# Editing a minibinder against a histidine kinase domain protein

The target is the signal transduction histidine kinase dimerisation/phosphoacceptor domain-containing protein from a Limisphaerales bacterium.

Target sequence: MSKGVMIFPKAMCDVKGKFNGNRPMILTGEQLKLLALKISKFRHDVANDLTVLHTVAEITGRLHPETASRMNVILRNSEKINQTVRLFTFELEQLLGVRGELSEDMGRVKE

Starting binder sequence: MIEISVYGDGLARIEIDDIVIENRGTPEQARAKVERIRRFIESAGIPDARVVIREDDKPPPVPPSAKRRFRFDAQ

Here is the predicted structure of the unmutated complex.
């Protein structure tokens, strides 16, 4: 006999869109699969745009050396955005259990 | 020198002198992002750029002479 997958008291957002930490949230297997696909698509889309942005900035700074300082700002921030997105999507996937085996009570993340 | 390669496994590799920028996706995604970069190169009037399609090849290792490498891992 097992409990439901999402037994957090009142973890759902209410109708007004305000997050209510006291409402449980229950995801079906299909909903979880769709969410995993959306996370993957988000990561792909960001990575695609960052690749183009980074490339254009690199080329521009080399063609127009007087812009190099400004282009370096863009290059550094594209790298920061990539790291932020990777960390966020990794942690979200870990929380949802879509990257690993079924989680009963994971140590570090659940501690 | 700007060289843009698209490999059959979905890797897009952009080499700008000693800098390597990479992103992996589906082969269709790789071609699409290379097309966006190619259009920028054309609009900027850059004469020393090559786009090479290597769909049946696996990417070679990045040369040790590459001084900066940036990789956007999509999957």

Every verdict on binding comes from a modelled interface, so structures and outcomes alike are computed rather than measured.

## 1. Position 23

The first step changes N to L at binder position 23. The predicted effect is a decrease in binding relative to the parent, meaning the best design so far, here the starting one. N23 lies in the binder's third strand and rests against target T51. The leucine variant cannot be placed reliably on the target, so its contacts are unknown. Leucine is similar in size but lacks the amide, which suggests that this site needs a polar group. The edit is dropped.

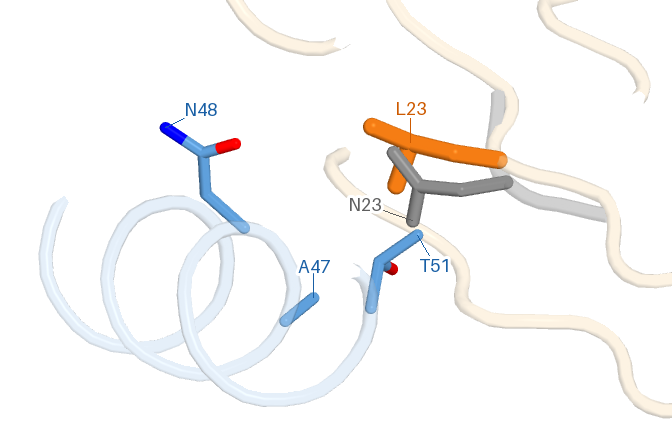
N to L at binder position 23, with the old side chain in gray, the new one in orange and target A47, N48 and T51 in blue. These views use one predicted model apiece and draw its polar contacts as dashes; some don't hold up in repeat predictions, and the text doesn't count them.

## 2. Position 22

According to the model, E to L at position 22 probably impairs recognition of the target. Binder E22, also in the third strand, only grazes target T51, and the variant again has no dependable bound arrangement. So marginal a contact does not explain the loss, although a hydrophobic side chain may be poorly suited to this spot. The parent stands.

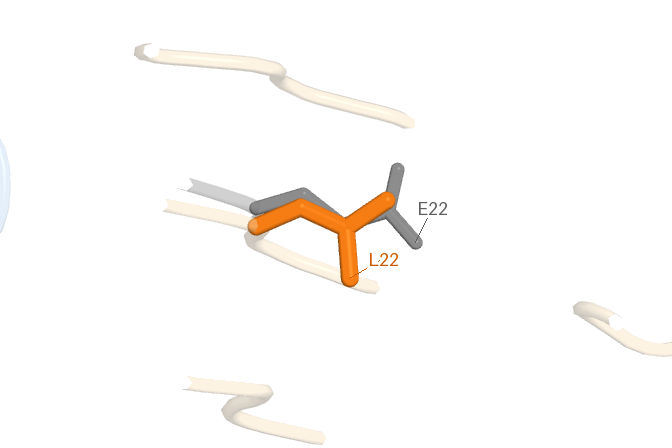
E to L at binder position 22, with no target residue near enough to be drawn.

## 3. Positions 25 and 73

This step pairs G to S at position 25 with D to A at position 73, and is predicted to weaken binding. Both are binder loop residues: G25 brushes target H44, while D73 has no lasting contact. The variant's placement is uncertain, and the old contacts offer little explanation. Neither edit can be blamed individually, and the pair is discarded.

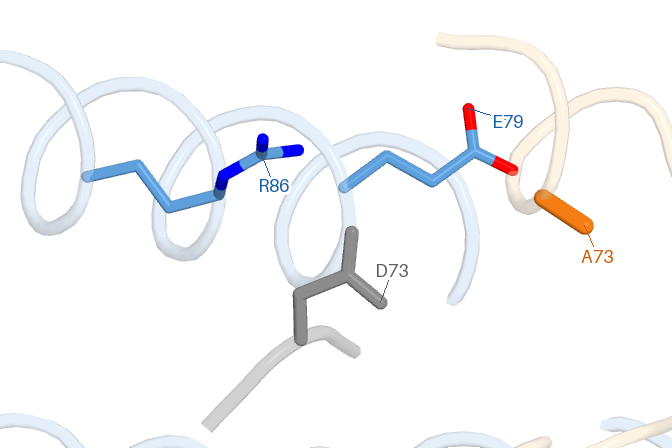
D to A at binder position 73, with the variant overlaid on the earlier design's pose and target E79 and R86 drawn.

## 4. Position 19

Changing I to V at position 19 places the design above the parent in predicted binding. In the binder's third strand, I19 lies against target E58 and R62, whereas V19 touches only E58. Valine keeps the branched shape that suits a strand and is one carbon shorter. It may ease crowding near target R62, which forms salt bridges with binder D17 and D18, though the contacts alone do not establish this. The variant becomes the parent.

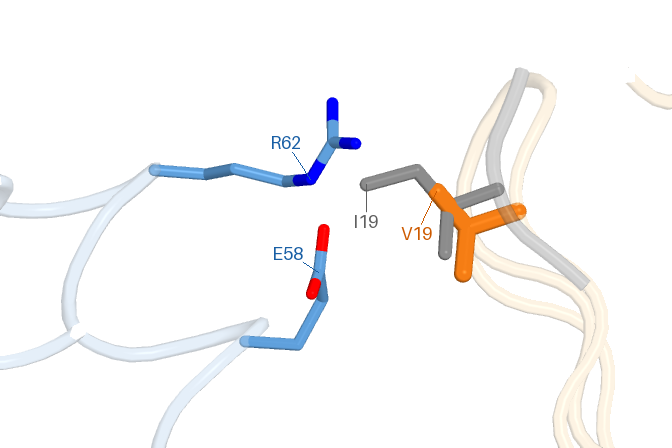
I to V at binder position 19, beside target E58 and R62.

## 5. Position 69

For R to Y at position 69, computed binding is essentially unaltered. Neither side chain makes a sustained contact with the target from this position in the binder's fifth strand. Binder A74 newly meets target H44, without evident benefit. Exchanging a positive charge for an aromatic ring seems to matter little here, and the parent is retained.

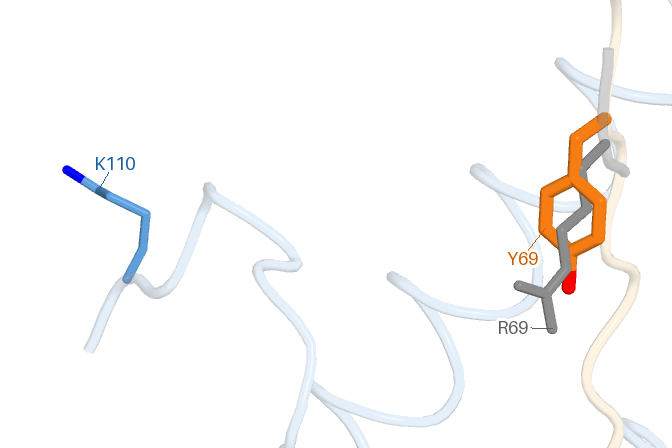
R to Y at binder position 69, shown with target K110.

## 6. Positions 22 and 75

The variant with E to H at position 22 and Q to D at position 75 is expected to keep about the same affinity. Binder H22 gives up the faint contact with target T51. At the binder's C terminus, Q75 has no regular partner and D75 just reaches target R43, without forming a salt bridge. The tolerance of histidine suggests that the loss in step 2 reflects something about leucine more than a need for negative charge. Neither edit is kept.

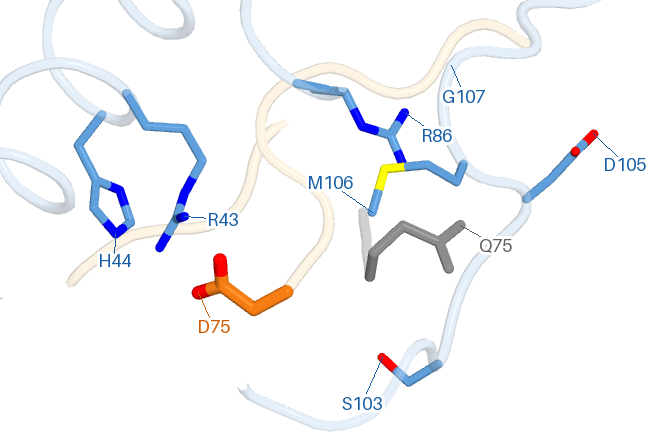
Q to D at binder position 75, with target R43, H44 and R86 among the residues drawn.

## 7. Position 72

With F to M at position 72, the predicted change in binding is negligible. From a binder loop, F72 lies across target A47, L50, T51, H54 and N82. Methionine keeps T51, H54 and N82 but loses the other two. A flexible hydrophobic chain apparently covers enough of this patch to stand in for the ring. It brings no advantage, so F72 stays.

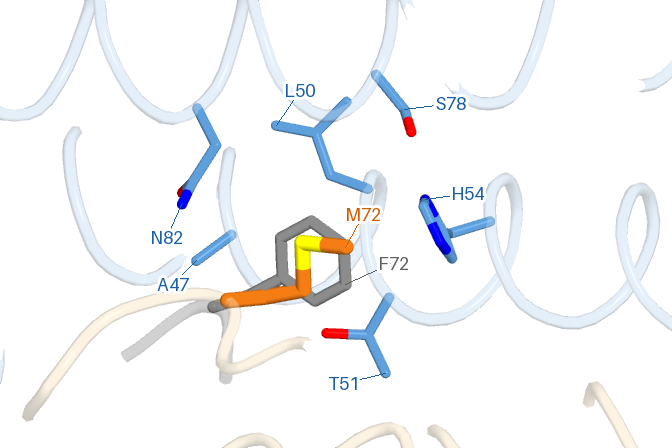
F to M at binder position 72, among target A47, L50, T51, H54, S78 and N82.

## 8. Positions 21, 36, 67 and 75

This step combines I to N at position 21, R to V at position 36, K to W at position 67 and Q to M at position 75. By the model's account, the set probably impairs recognition severely. In the parent, binder I21 in the third strand rests on target H54 and T55. Binder R36, in the first helix, forms a salt bridge with target D49 and leans on V52. The binder's loop residues K67 and Q75 have no stable contacts.

No trustworthy complex emerges for the variant. Losing a hydrophobic contact and a charge pair together is a plausible cause, but the effects cannot be separated. All four edits are set aside.

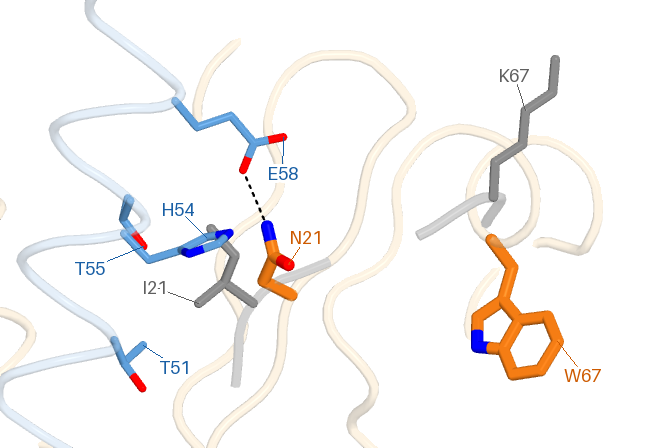
I to N at binder position 21 and K to W at position 67, with target T51, H54, T55 and E58.

## 9. Positions 12 and 44

Together, A to V at position 12 and A to E at position 44 are predicted to strengthen binding. Position 12, in the binder's second strand, has no consistent target contact before or after. In the first helix, binder A44 scarcely reaches target L63, while E44 settles against it. Meanwhile binder I41 loses its contact with target I59.

The carbon stem of glutamate may cover the leucine while leaving its charge in water, and valine may stabilise the strand. Either could account for the gain, and both pass into the new parent.

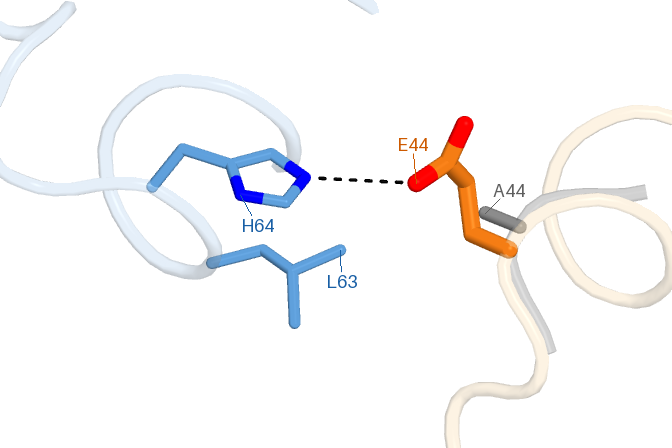
A to E at binder position 44, next to target L63 and H64.

## 10. Positions 16 and 19

Changing I to V at position 16 and V to L at position 19 puts predicted binding below that of the parent. Binder I16, in the second strand, spans target E58, I59 and R62, and the shorter valine loses E58. Binder L19 touches E58 just as V19 does. Thinner packing at position 16 could be responsible, as could renewed bulk at position 19, which would agree with step 4. Both edits are rejected.

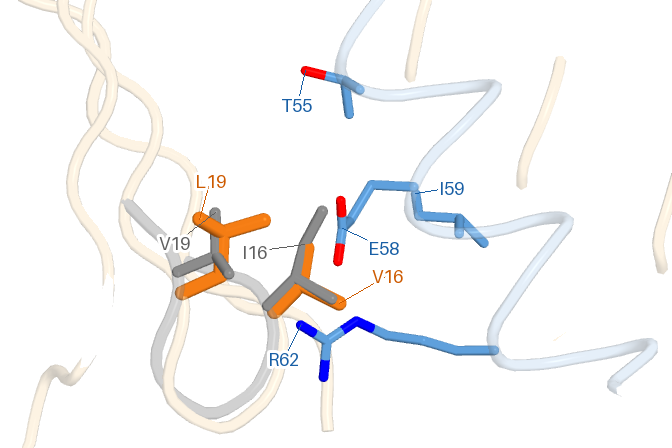
I to V at binder position 16 and V to L at position 19, with target T55, E58, I59 and R62.

## 11. Position 40

Weaker binding is computed for F to I at position 40. From the binder's first helix, F40 covers target V56 and I59, whereas isoleucine reaches only V56. Elsewhere, binder I46 meets target I59 and binder N23 gains a hydrogen bond to the backbone of target A47, but these do not compensate. The broad ring appears to fill this hydrophobic patch better than a smaller, branched chain. F40 remains.

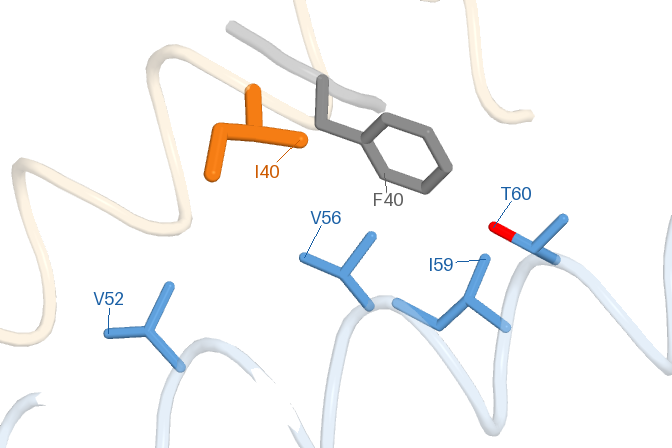
F to I at binder position 40, facing target V52, V56, I59 and T60.

## 12. Position 33

The variant with T in place of K at position 33 gains predicted affinity. Binder K33, in the first helix, hydrogen bonds to target N48 and lies against T51. Threonine keeps the T51 contact, and binder N23 takes over the hydrogen bond to N48. A compact amide may be a better partner than a long, mobile lysine that must be held still. This role for N23 also fits the predicted cost of leucine in step 1. T33 is carried forward.

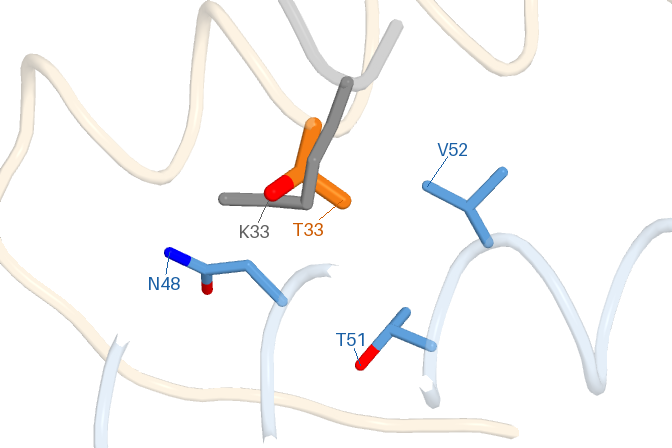
K to T at binder position 33, near target N48, T51 and V52.

## 13. Position 69

R to Y at position 69, now made in the current parent, yields no appreciable change in predicted binding. Binder R69 has no persistent contact, while tyrosine skims R108 and V109 near the target's C terminus. Such glancing contacts seem to add little, and the edit is not adopted.

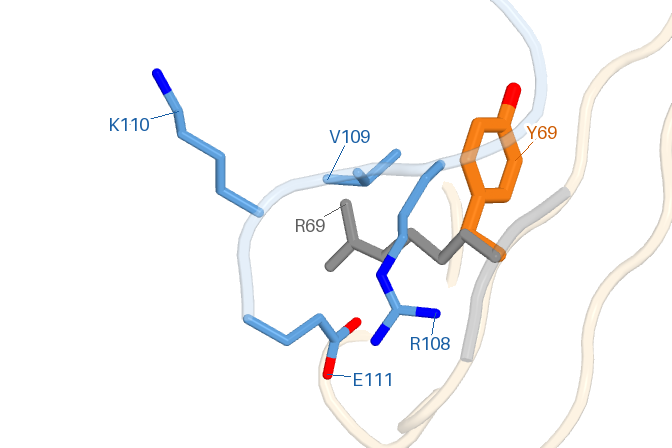
R to Y at binder position 69, with target R108, V109, K110 and E111.

## 14. Position 64

In the model, P to A at position 64 probably leaves recognition intact. This binder loop position does not engage the target with either residue. Proline restricts the backbone, but that restraint appears unimportant here. The parent is unchanged.

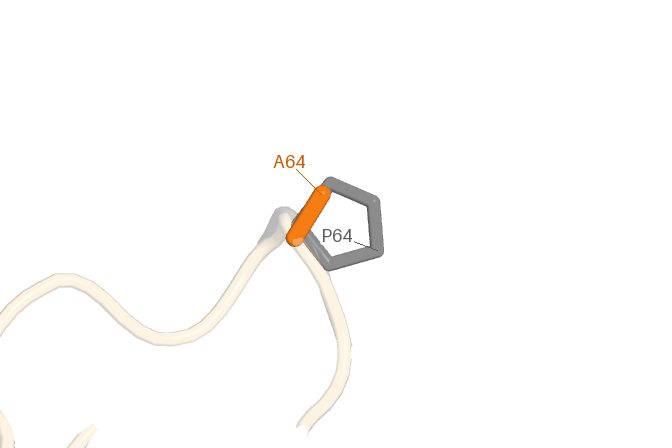
P to A at binder position 64, where no target residue lies close enough to appear.

## 15. Positions 36, 37, 40 and 73

This step changes R to Q at position 36, I to M at position 37, F to P at position 40 and D to E at position 73. The combination is predicted to weaken binding greatly. In the binder's first helix, Q36 still touches target V52 but loses the salt bridge to D49. M37 preserves the contacts of I37 with target V52 and T55. P40 abandons target V56 and I59, although binder I41 regains I59.

In the binder's terminal loop, D73 only brushes target R43, A47 and R86. E73 lies against R43 and H44, forming a salt bridge with the first and a hydrogen bond with the second. These additions do not rescue the design. Proline in a helix, the missing ring and the broken charge pair are all plausible causes, none of them isolated. The set is discarded.

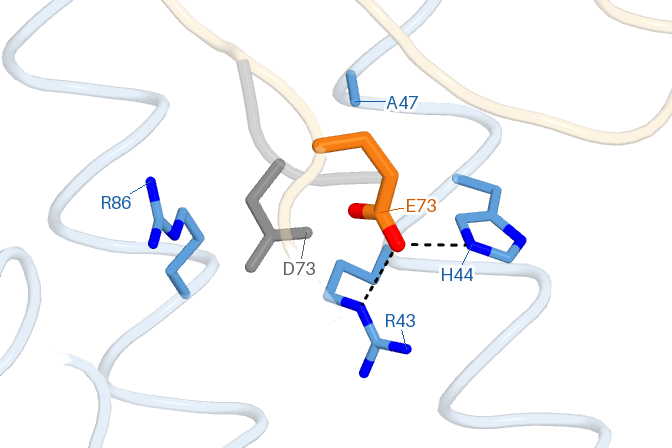
D to E at binder position 73, with target R43, H44, A47 and R86.

## 16. Positions 8, 25, 64 and 69

This step makes G to P at position 8, G to S at position 25, P to A at position 64 and R to Y at position 69. The variant ranks above the parent in predicted binding. Binder positions 8 and 64, in loops, and 69, in the fifth strand, have no sustained target contact before or after. In its loop, S25 lightly touches target H44 and N48, where the parent's glycine has no regular contact. Binder I41 recovers target I59, and binder F70 loses target H54.

These contacts do not clearly explain the gain. The edits at 64 and 69 are neutral alone, so replacing the flexible glycines may help by stiffening loops, but no variant tests this separately. Serine at position 25, part of the unfavorable pair in step 3, is evidently acceptable in this setting. All four edits are kept.

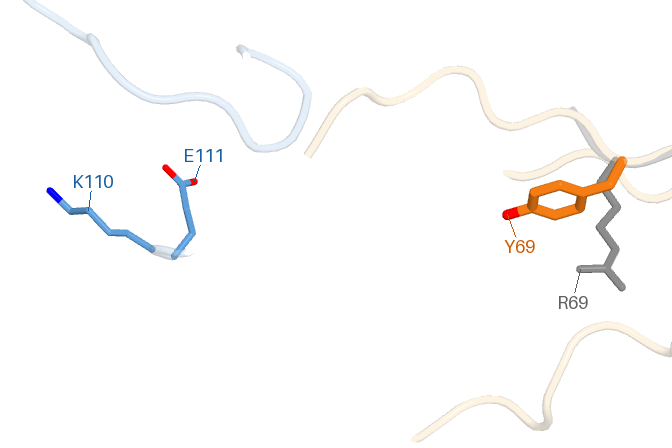
R to Y at binder position 69, shown with target K110 and E111.

## The best design and what the target favors

The design from step 16 is the best overall, with a confidently modelled interface and far better predicted binding than the start. It carries P8, V12, V19, S25, T33, E44, A64 and Y69.

Final binder sequence: MIEISVYPDGLVRIEIDDVVIENRSTPEQARATVERIRRFIESEGIPDARVVIREDDKPPPVPASAKRYFRFDAQ

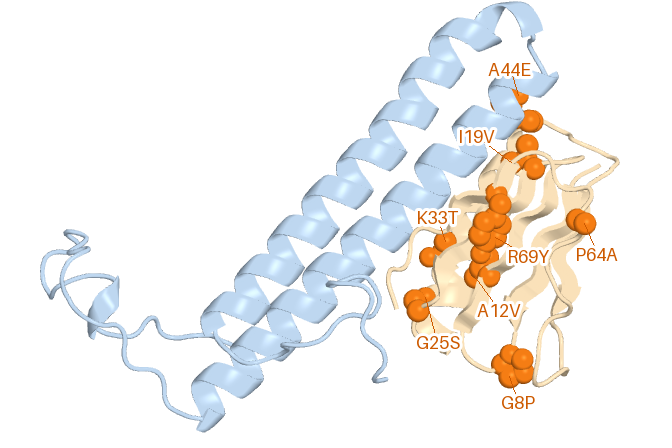
The whole final complex, with the target in pale blue, the binder in pale orange and side chains that differ from the start as orange spheres.

The predictions favor hydrophobic coverage of the target's helical face from V52 through T55, V56 and I59 to L63. Binder I2, I14, I16, I21, I37, F40, I41 and I46 supply most of it, with E44 also resting on L63. Position 40 does better with an aromatic ring than with isoleucine, position 19 favors a compact valine, and position 72 accepts either phenylalanine or methionine against target T51, H54 and N82.

Polar partners border this core. Binder R36 pairs with target D49, binder D17 and D18 with target R62, and binder R68 with target E58, although R68 also sits near the like charge of R62. None of these pairs is tested alone. At target N48, the predictions favor an amide at binder position 23 together with a short threonine at position 33.

The edits to avoid, on these predictions, are leucine at position 22 or 23, a smaller side chain at position 40, and combinations that remove R36 while disrupting hydrophobic packing. Light contacts made from positions 69 and 75 bring no predicted gain, and new bonds from position 73 do not make up for a damaged core.